# Nanobody mutations against a Streptomyces carrier domain

A loop threonine, able both to hydrogen-bond and to pack through its methyl group, was the most distinctive residue of this site on a carrier domain-containing protein from Streptomyces. All structures here, and all gains, losses and ties, were computed rather than measured.

Target sequence: MDRAQMVESIGKAVAAMVPYSDTPVDEGKRLFEDLGLDSTSIVELMIDLEDNAGVVVDTDAIEPDVFETVGSLVDFLMRGLPAER

Starting nanobody (VHH): QVQLVESGGALVQPGGSLRLSCAASGFTDTPLVTRWYRQAPGKEREWVAGILVYSGRTSYEDSVEGRFTISRDDARNTVYLQMNSLKPEDTAVYYCAALAITPGNKAYDYWGQGTQVTVSS

Here is the predicted structure of the unmutated complex.
Amino acid sequence: MDRAQMVESIGKAVAAMVPYSDTPVDEGKRLFEDLGLDSTSIVELMIDLEDNAGVVVDTDAIEPDVFETVGSLVDFLMRGLPAER
Amino acid sequence: QVQLVESGGALVQPGGSLRLSCAASGFTDTPLVTRWYRQAPGKEREWVAGILVYSGRTSYEDSVEGRFTISRDDARNTVYLQMNSLKPEDTAVYYCAALAITPGNKAYDYWGQGTQVTVSS
Repeated sequence: MDRAQMVESIGKAVAAMVPYSDTPVDEGKRLFEDLGLDSTSIVELMIDLEDNAGVVVDTDAIEPDVFETVGSLVDFLMRGLPAER
Repeated sequence: QVQLVESGGALVQPGGSLRLSCAASGFTDTPLVTRWYRQAPGKEREWVAGILVYSGRTSYEDSVEGRFTISRDDARNTVYLQMNSLKPEDTAVYYCAALAITPGNKAYDYWGQGTQVTVSS
């Protein structure tokens, strides 16, 4: 999975959580302020990405700044993807 | 108001066991991740173990793996650190920290005040 596919996966999950929003999902969007997510939707997003994008979230590496924008979340999640052989 | 309170720290002999608790209160929702850190006198704080609250997946620093176990009681909103085969070098103040979403919709790390563990004969 590449970066553009990860952004697309986030966009699909956000659309399911905030179905009445027309806000485009791109790397510059802030998760809370622009996309309207909250604590419940962040949990649902993380679960969806682990199930559908194959990420493994690193408990040591996760910090508050991960959740600022779609771009910062993608940066963190790309480190959690299994290495391809 | 959001609080994390550690308990269970004690003086124990080498080879002994302790269970630390980190009780969370005042959170609107369950934290995303809870971690244990420790800081010995004159040393920097170091990460010990972590748990993803929503999936239950755990991880450990190399020197404690196999001896320490992090776990969670969902009903009590409490995270534990079971410490077995304790060594003098495990002596430290142990802190829990939780990453959670604040009521103002921001991610934030909350910290407890610490509990002292002393391993000495």

Numbering runs sequentially along each chain and follows no antibody scheme. That threonine, target T59, initially met binder V33, L52 and S59. Target M46, I47 and E50 formed a helical face under binder Y54, while CDR3 covered target F32, P64 and F67. Each mutant of the binder was made from the running best and compared with it.

1. L99->M + A107->V ranked about level with the starting design and was not kept. Both CDR3 side chains held their contacts, with M99 also reaching target I62 and V107 reaching target F32. Binder L32 lost target I42 and binder V33 lost target T59, so packing may simply have been redistributed.

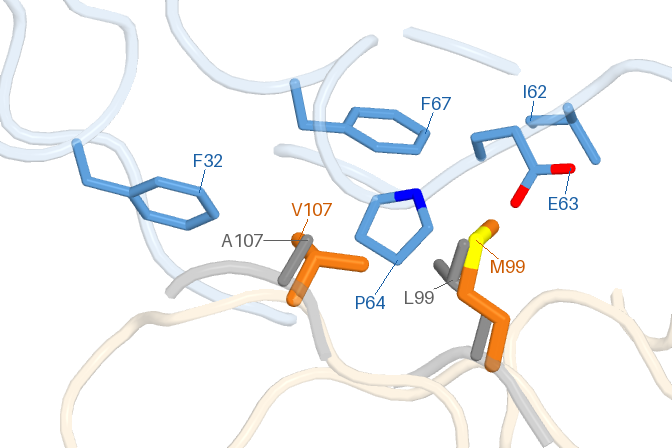
L99->M + A107->V, with old side chains gray, new ones orange, and target F32, I62, E63, P64 and F67 blue. Throughout, dashed lines are the polar contacts of just the one model drawn; the description keeps to bonds found in a majority of the models.

2. A107->M made no appreciable difference, and alanine stayed. Methionine lay against target P64 and F67 just as alanine had, while binder L99 lost target E63 and F67. The longer chain apparently fitted but found no new partner.

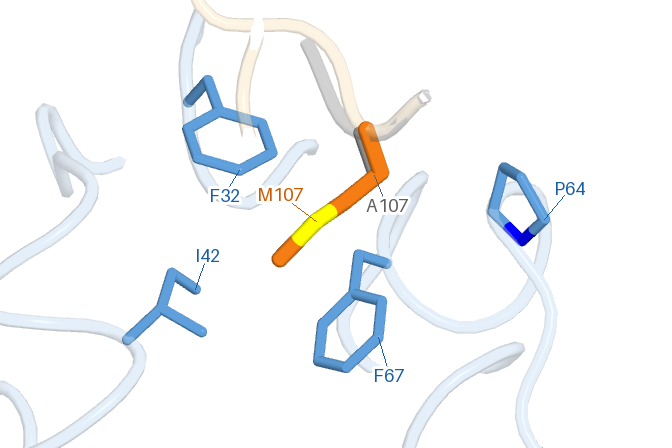
A107->M beside target F32, I42, P64 and F67.

3. I101->R ranked lower and was dropped. This CDR3 isoleucine had rested on target F32 and S39, whereas arginine found no stable contact and the binder took a different pose. A long, charged side chain probably suited this largely nonpolar spot poorly.

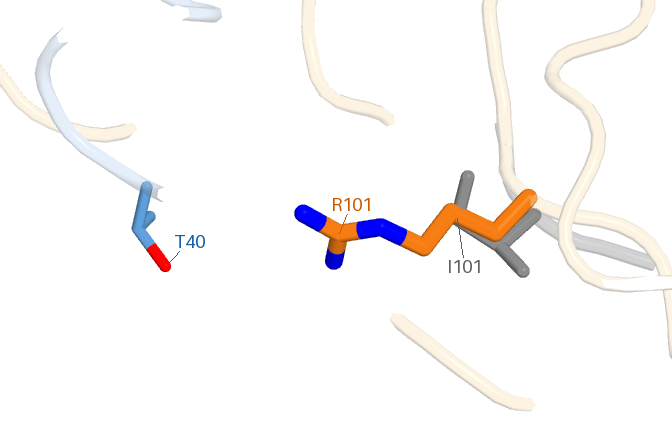
I101->R near target T40, with the old binder laid onto the new pose.

4. G50->F was inferior by the score and was set aside. Glycine in CDR2 had only grazed target T59. The ring packed against it, but binder S59 lost its hydrogen bond to that threonine, suggesting that the bulk disturbed a neighbouring interaction.

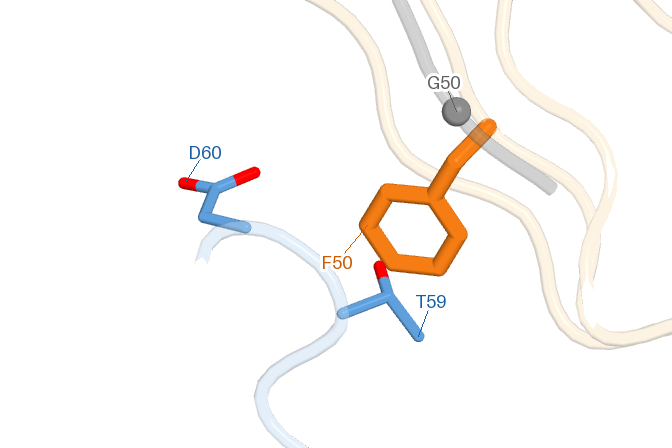
G50->F beside target T59 and D60.

5. T30->V + N105->P ranked higher and became the running best. Position 30 in CDR1 had no stable target contact before or after. In CDR3, proline, which restricts backbone motion, kept target F32 but gave up D38. Binder Y54 gained a hydrogen bond to target E50, and binder I101 reached target I42. This comparison could not apportion the credit.

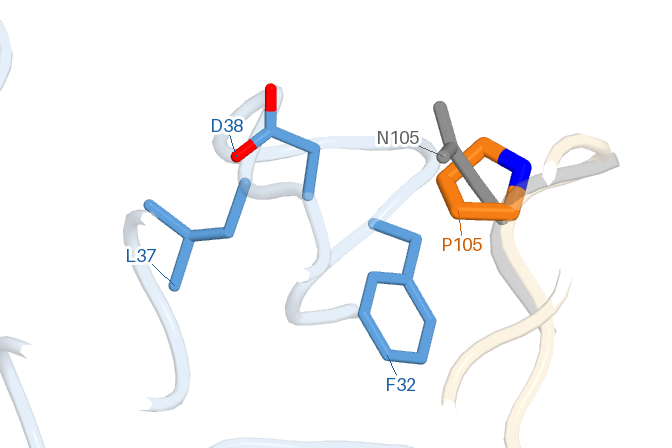
N105->P beside target F32, L37 and D38.

6. Y54->T + P105->R was expected to hurt and was not kept. The CDR2 tyrosine had covered target V43, M46, I47 and E50, whereas threonine retained only the I47 packing and the E50 hydrogen bond. Arginine still met target F32. Reduced coverage of the helix was a plausible cause, though neither mutation was isolated.

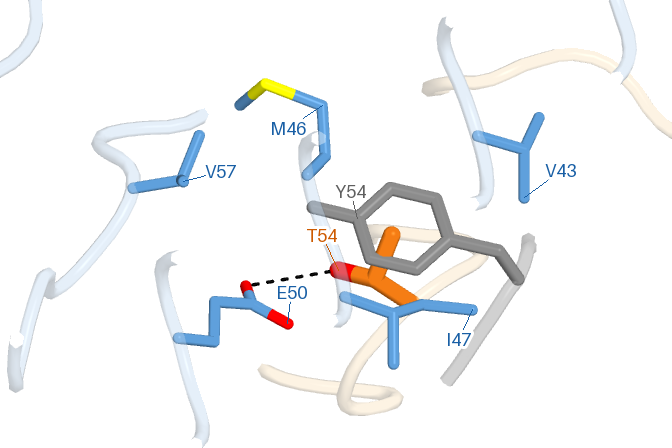
Y54->T beside target V43, M46, I47, E50 and V57.

7. R35->E + S55->T ranked far lower and was discarded. R35 in CDR1 had hydrogen-bonded to the target backbone at T59 and I62, while S55 in CDR2 only skimmed target E50. The mutant could not be placed reliably, leaving its contacts unknown. Glutamate cannot donate those bonds and might be repelled by this acidic loop, which made it the likelier, though unproven, cause.

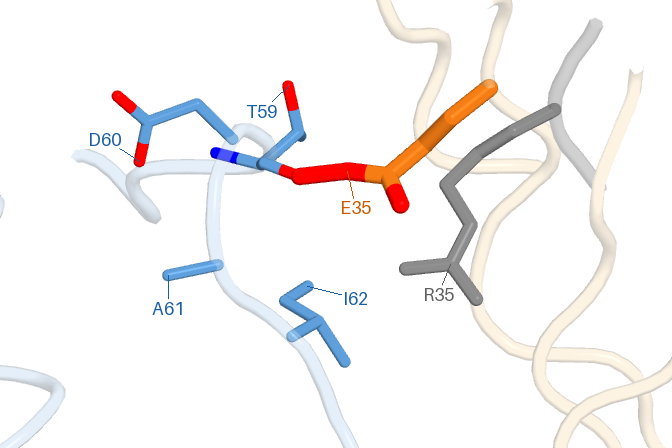
R35->E with target T59, D60, A61 and I62.

8. S59->Q was superior by the score and was carried forward. The CDR2 serine had hydrogen-bonded to target T59. Glutamine kept that bond, packed against the threonine and also bonded to the target backbone at V57 and T59, so its longer reach probably helped. Binder W47 gained a hydrogen bond to target T59, and at target S39, packing by binder V30 replaced a bond from binder D29.

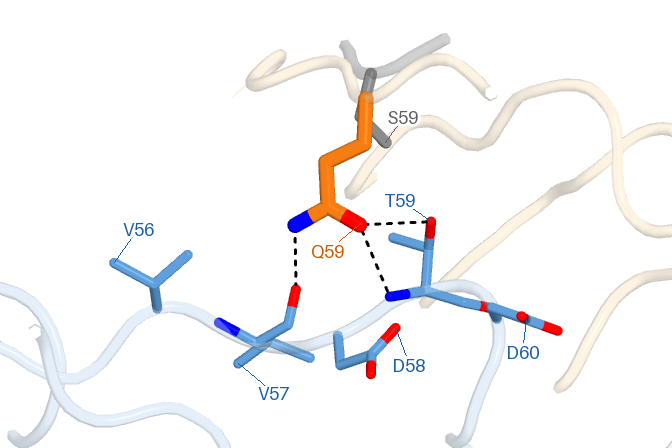
S59->Q beside the target loop from V56 to D60.

9. T28->G + P31->I was expected to help and became the running best. Neither CDR1 position made lasting contact with the target before or after, and binder R57 lost a salt bridge to target E50. The contacts did not explain the gain, although altered loop flexibility was a possibility.

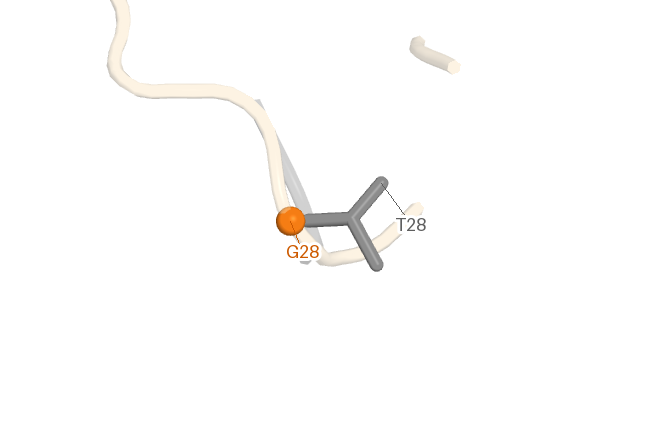
T28->G, with no target residue close enough to be drawn.

10. S55->R + A107->F was far inferior by the score and was dropped. Arginine formed salt bridges with target E50 and D51, and phenylalanine added target F32 and I42 to alanine's contacts. However, binder framework residues Y37 and W47 lost their hydrogen bonds to the target's D60 backbone and T59, respectively. Either larger side chain may have eased the binder off that loop.

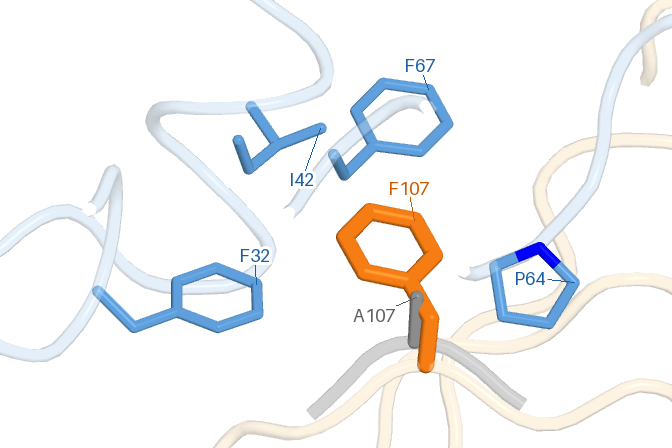
A107->F beside target F32, I42, P64 and F67.

11. Y54->F ranked about the same, so tyrosine stayed. Phenylalanine preserved the packing against target M46, I47 and E50 without the hydroxyl's bond to E50. That bond seemed dispensable, perhaps partly because binder S55 supplied another.

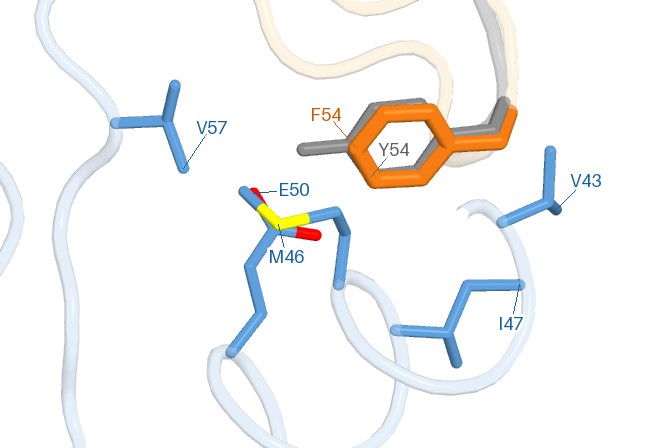
Y54->F beside target V43, M46, I47, E50 and V57.

12. G50->Q + Q59->S ranked far lower and was discarded. Glutamine at 50 hardly met target T59, serine at 59 held none of the former loop contacts, and the pose shifted. New salt bridges from binder R35 and R57 to target D60 and E50 did not compensate. Undoing mutant 8 and crowding position 50 could both have contributed.

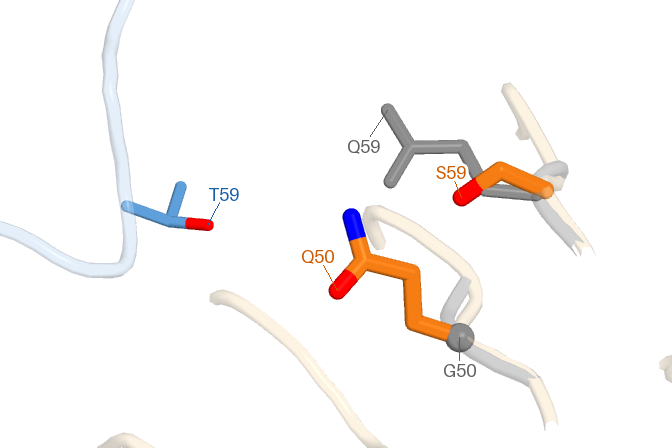
G50->Q + Q59->S near target T59, with the old binder laid onto the new pose.

13. K106->Y was neutral by the score and was not adopted. Lysine and tyrosine alike only brushed target F32, suggesting that this CDR3 position lay at the margin of the interface.

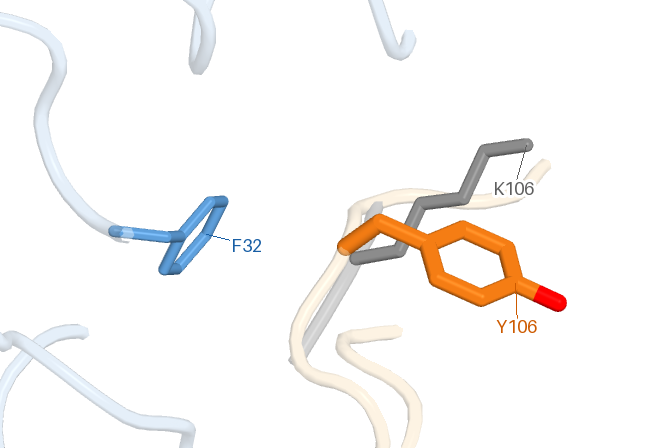
K106->Y near target F32.

14. Q59->Y roughly tied with the running best, which kept glutamine. Tyrosine traded the hydrogen bonds for packing against target V56 and T59. The loop thus appeared to accept either polar or aromatic contact from a side chain long enough to reach across it.

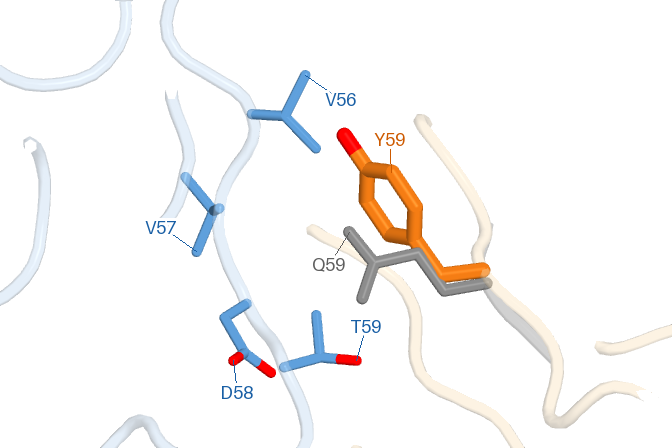
Q59->Y beside target V56, V57, D58 and T59.

15. P105->N was expected neither to help nor to hurt, and proline stayed. In this background both residues lay against target F32 and D38, although with asparagine binder I101 lost target I42. Proline therefore seemed unnecessary for holding the gain of mutant 5.

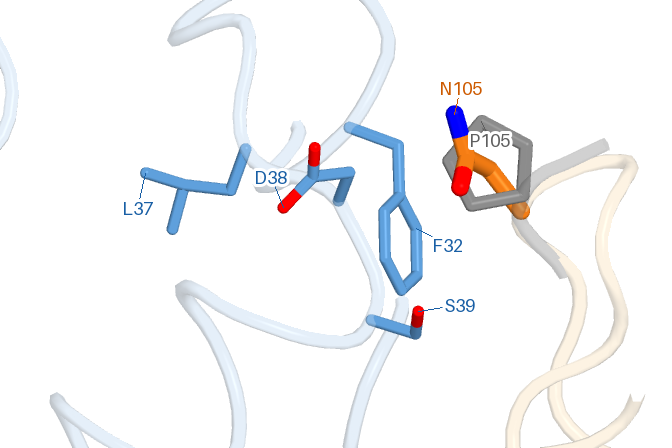
P105->N beside target F32, L37, D38 and S39.

16. V30->T + P105->N ranked far lower and was rejected. Valine had packed against target S39, which threonine scarcely reached, while position 105 kept its partners. Binder Y37 and W47 also lost their hydrogen bonds to the target loop. Since P105->N alone had been neutral, the drop pointed to position 30, at least with asparagine at 105. Swapping a methyl for a hydroxyl may have unsettled CDR1.

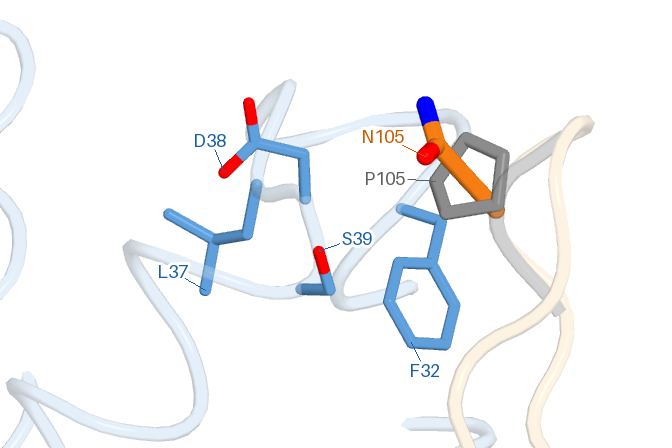
The P105->N mutation of this pair, with target F32, L37, D38 and S39.

17. Y54->L was inferior by the score and was not kept. Leucine contacted target V43 and I47 but lost M46 and E50. Given that phenylalanine had been tolerated, this helix seemed to favor a broad aromatic ring over hydrophobicity alone.

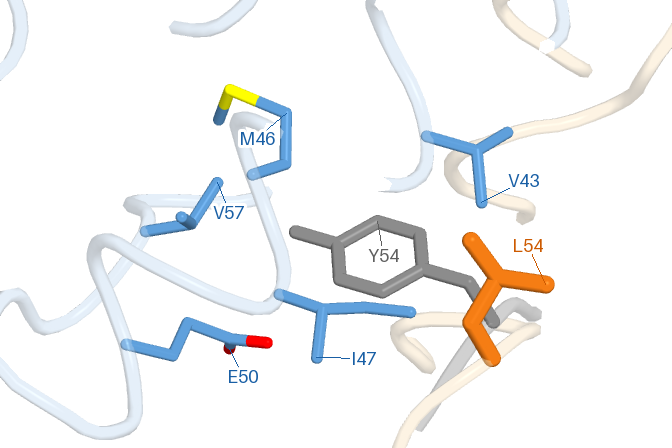
Y54->L beside target V43, M46, I47, E50 and V57.

18. Y108->L left the ranking essentially unchanged and was not adopted. Both side chains made only glancing contact with target P64, consistent with a peripheral CDR3 position. Binder R35 lost its bond to the target T59 backbone and binder R57 regained its salt bridge to target E50, with no evident net effect.

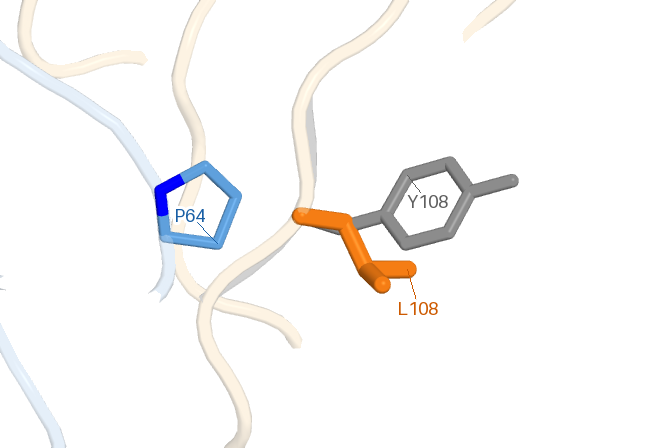
Y108->L near target P64.

The best design overall was mutant 9, which carried T28->G + T30->V + P31->I + S59->Q + N105->P. It ranked far higher than the start, and its interface was predicted with confidence.

Final sequence: QVQLVESGGALVQPGGSLRLSCAASGFGDVILVTRWYRQAPGKEREWVAGILVYSGRTQYEDSVEGRFTISRDDARNTVYLQMNSLKPEDTAVYYCAALAITPGPKAYDYWGQGTQVTVSS

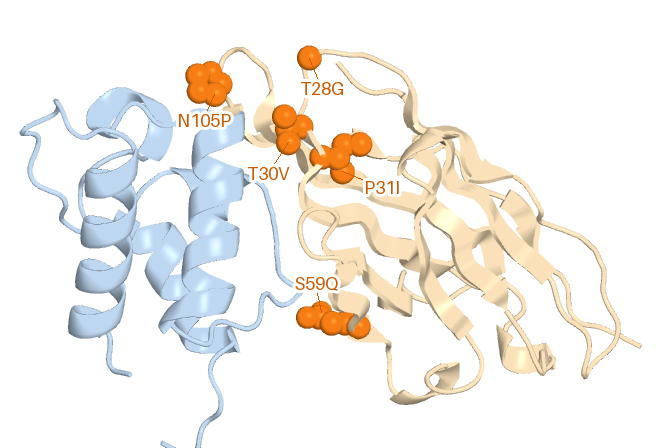
The whole final complex, with the target pale blue, the binder pale orange and side chains that differ from the start as orange spheres.

The predictions favored a binder that closely engaged the target loop from V57 to I62. On the binder, that meant glutamine or tyrosine at 59, hydrogen bonds from R35, Y37 and W47, and nonpolar packing from V33 and L52, with glycine left at 50. The target's M46, I47 and E50 were best covered by an aromatic ring at binder position 54. Around target F32, I42, P64 and F67, the favored design used the nonpolar binder residues L32, L99, I101 and A107, with valine at 30 beside target S39. Binder positions 105 to 108 each tolerated a single substitution without gain.

The predictions argued against bulk at binder position 50, arginine at 101 and leucine at 54. Glutamate at 35, threonine at 30 or 54, and arginine at 55 with phenylalanine at 107 also warranted caution, although that evidence came from paired mutations. New salt bridges to this acidic target did not rescue mutants that lost hydrogen bonds to its T59 loop.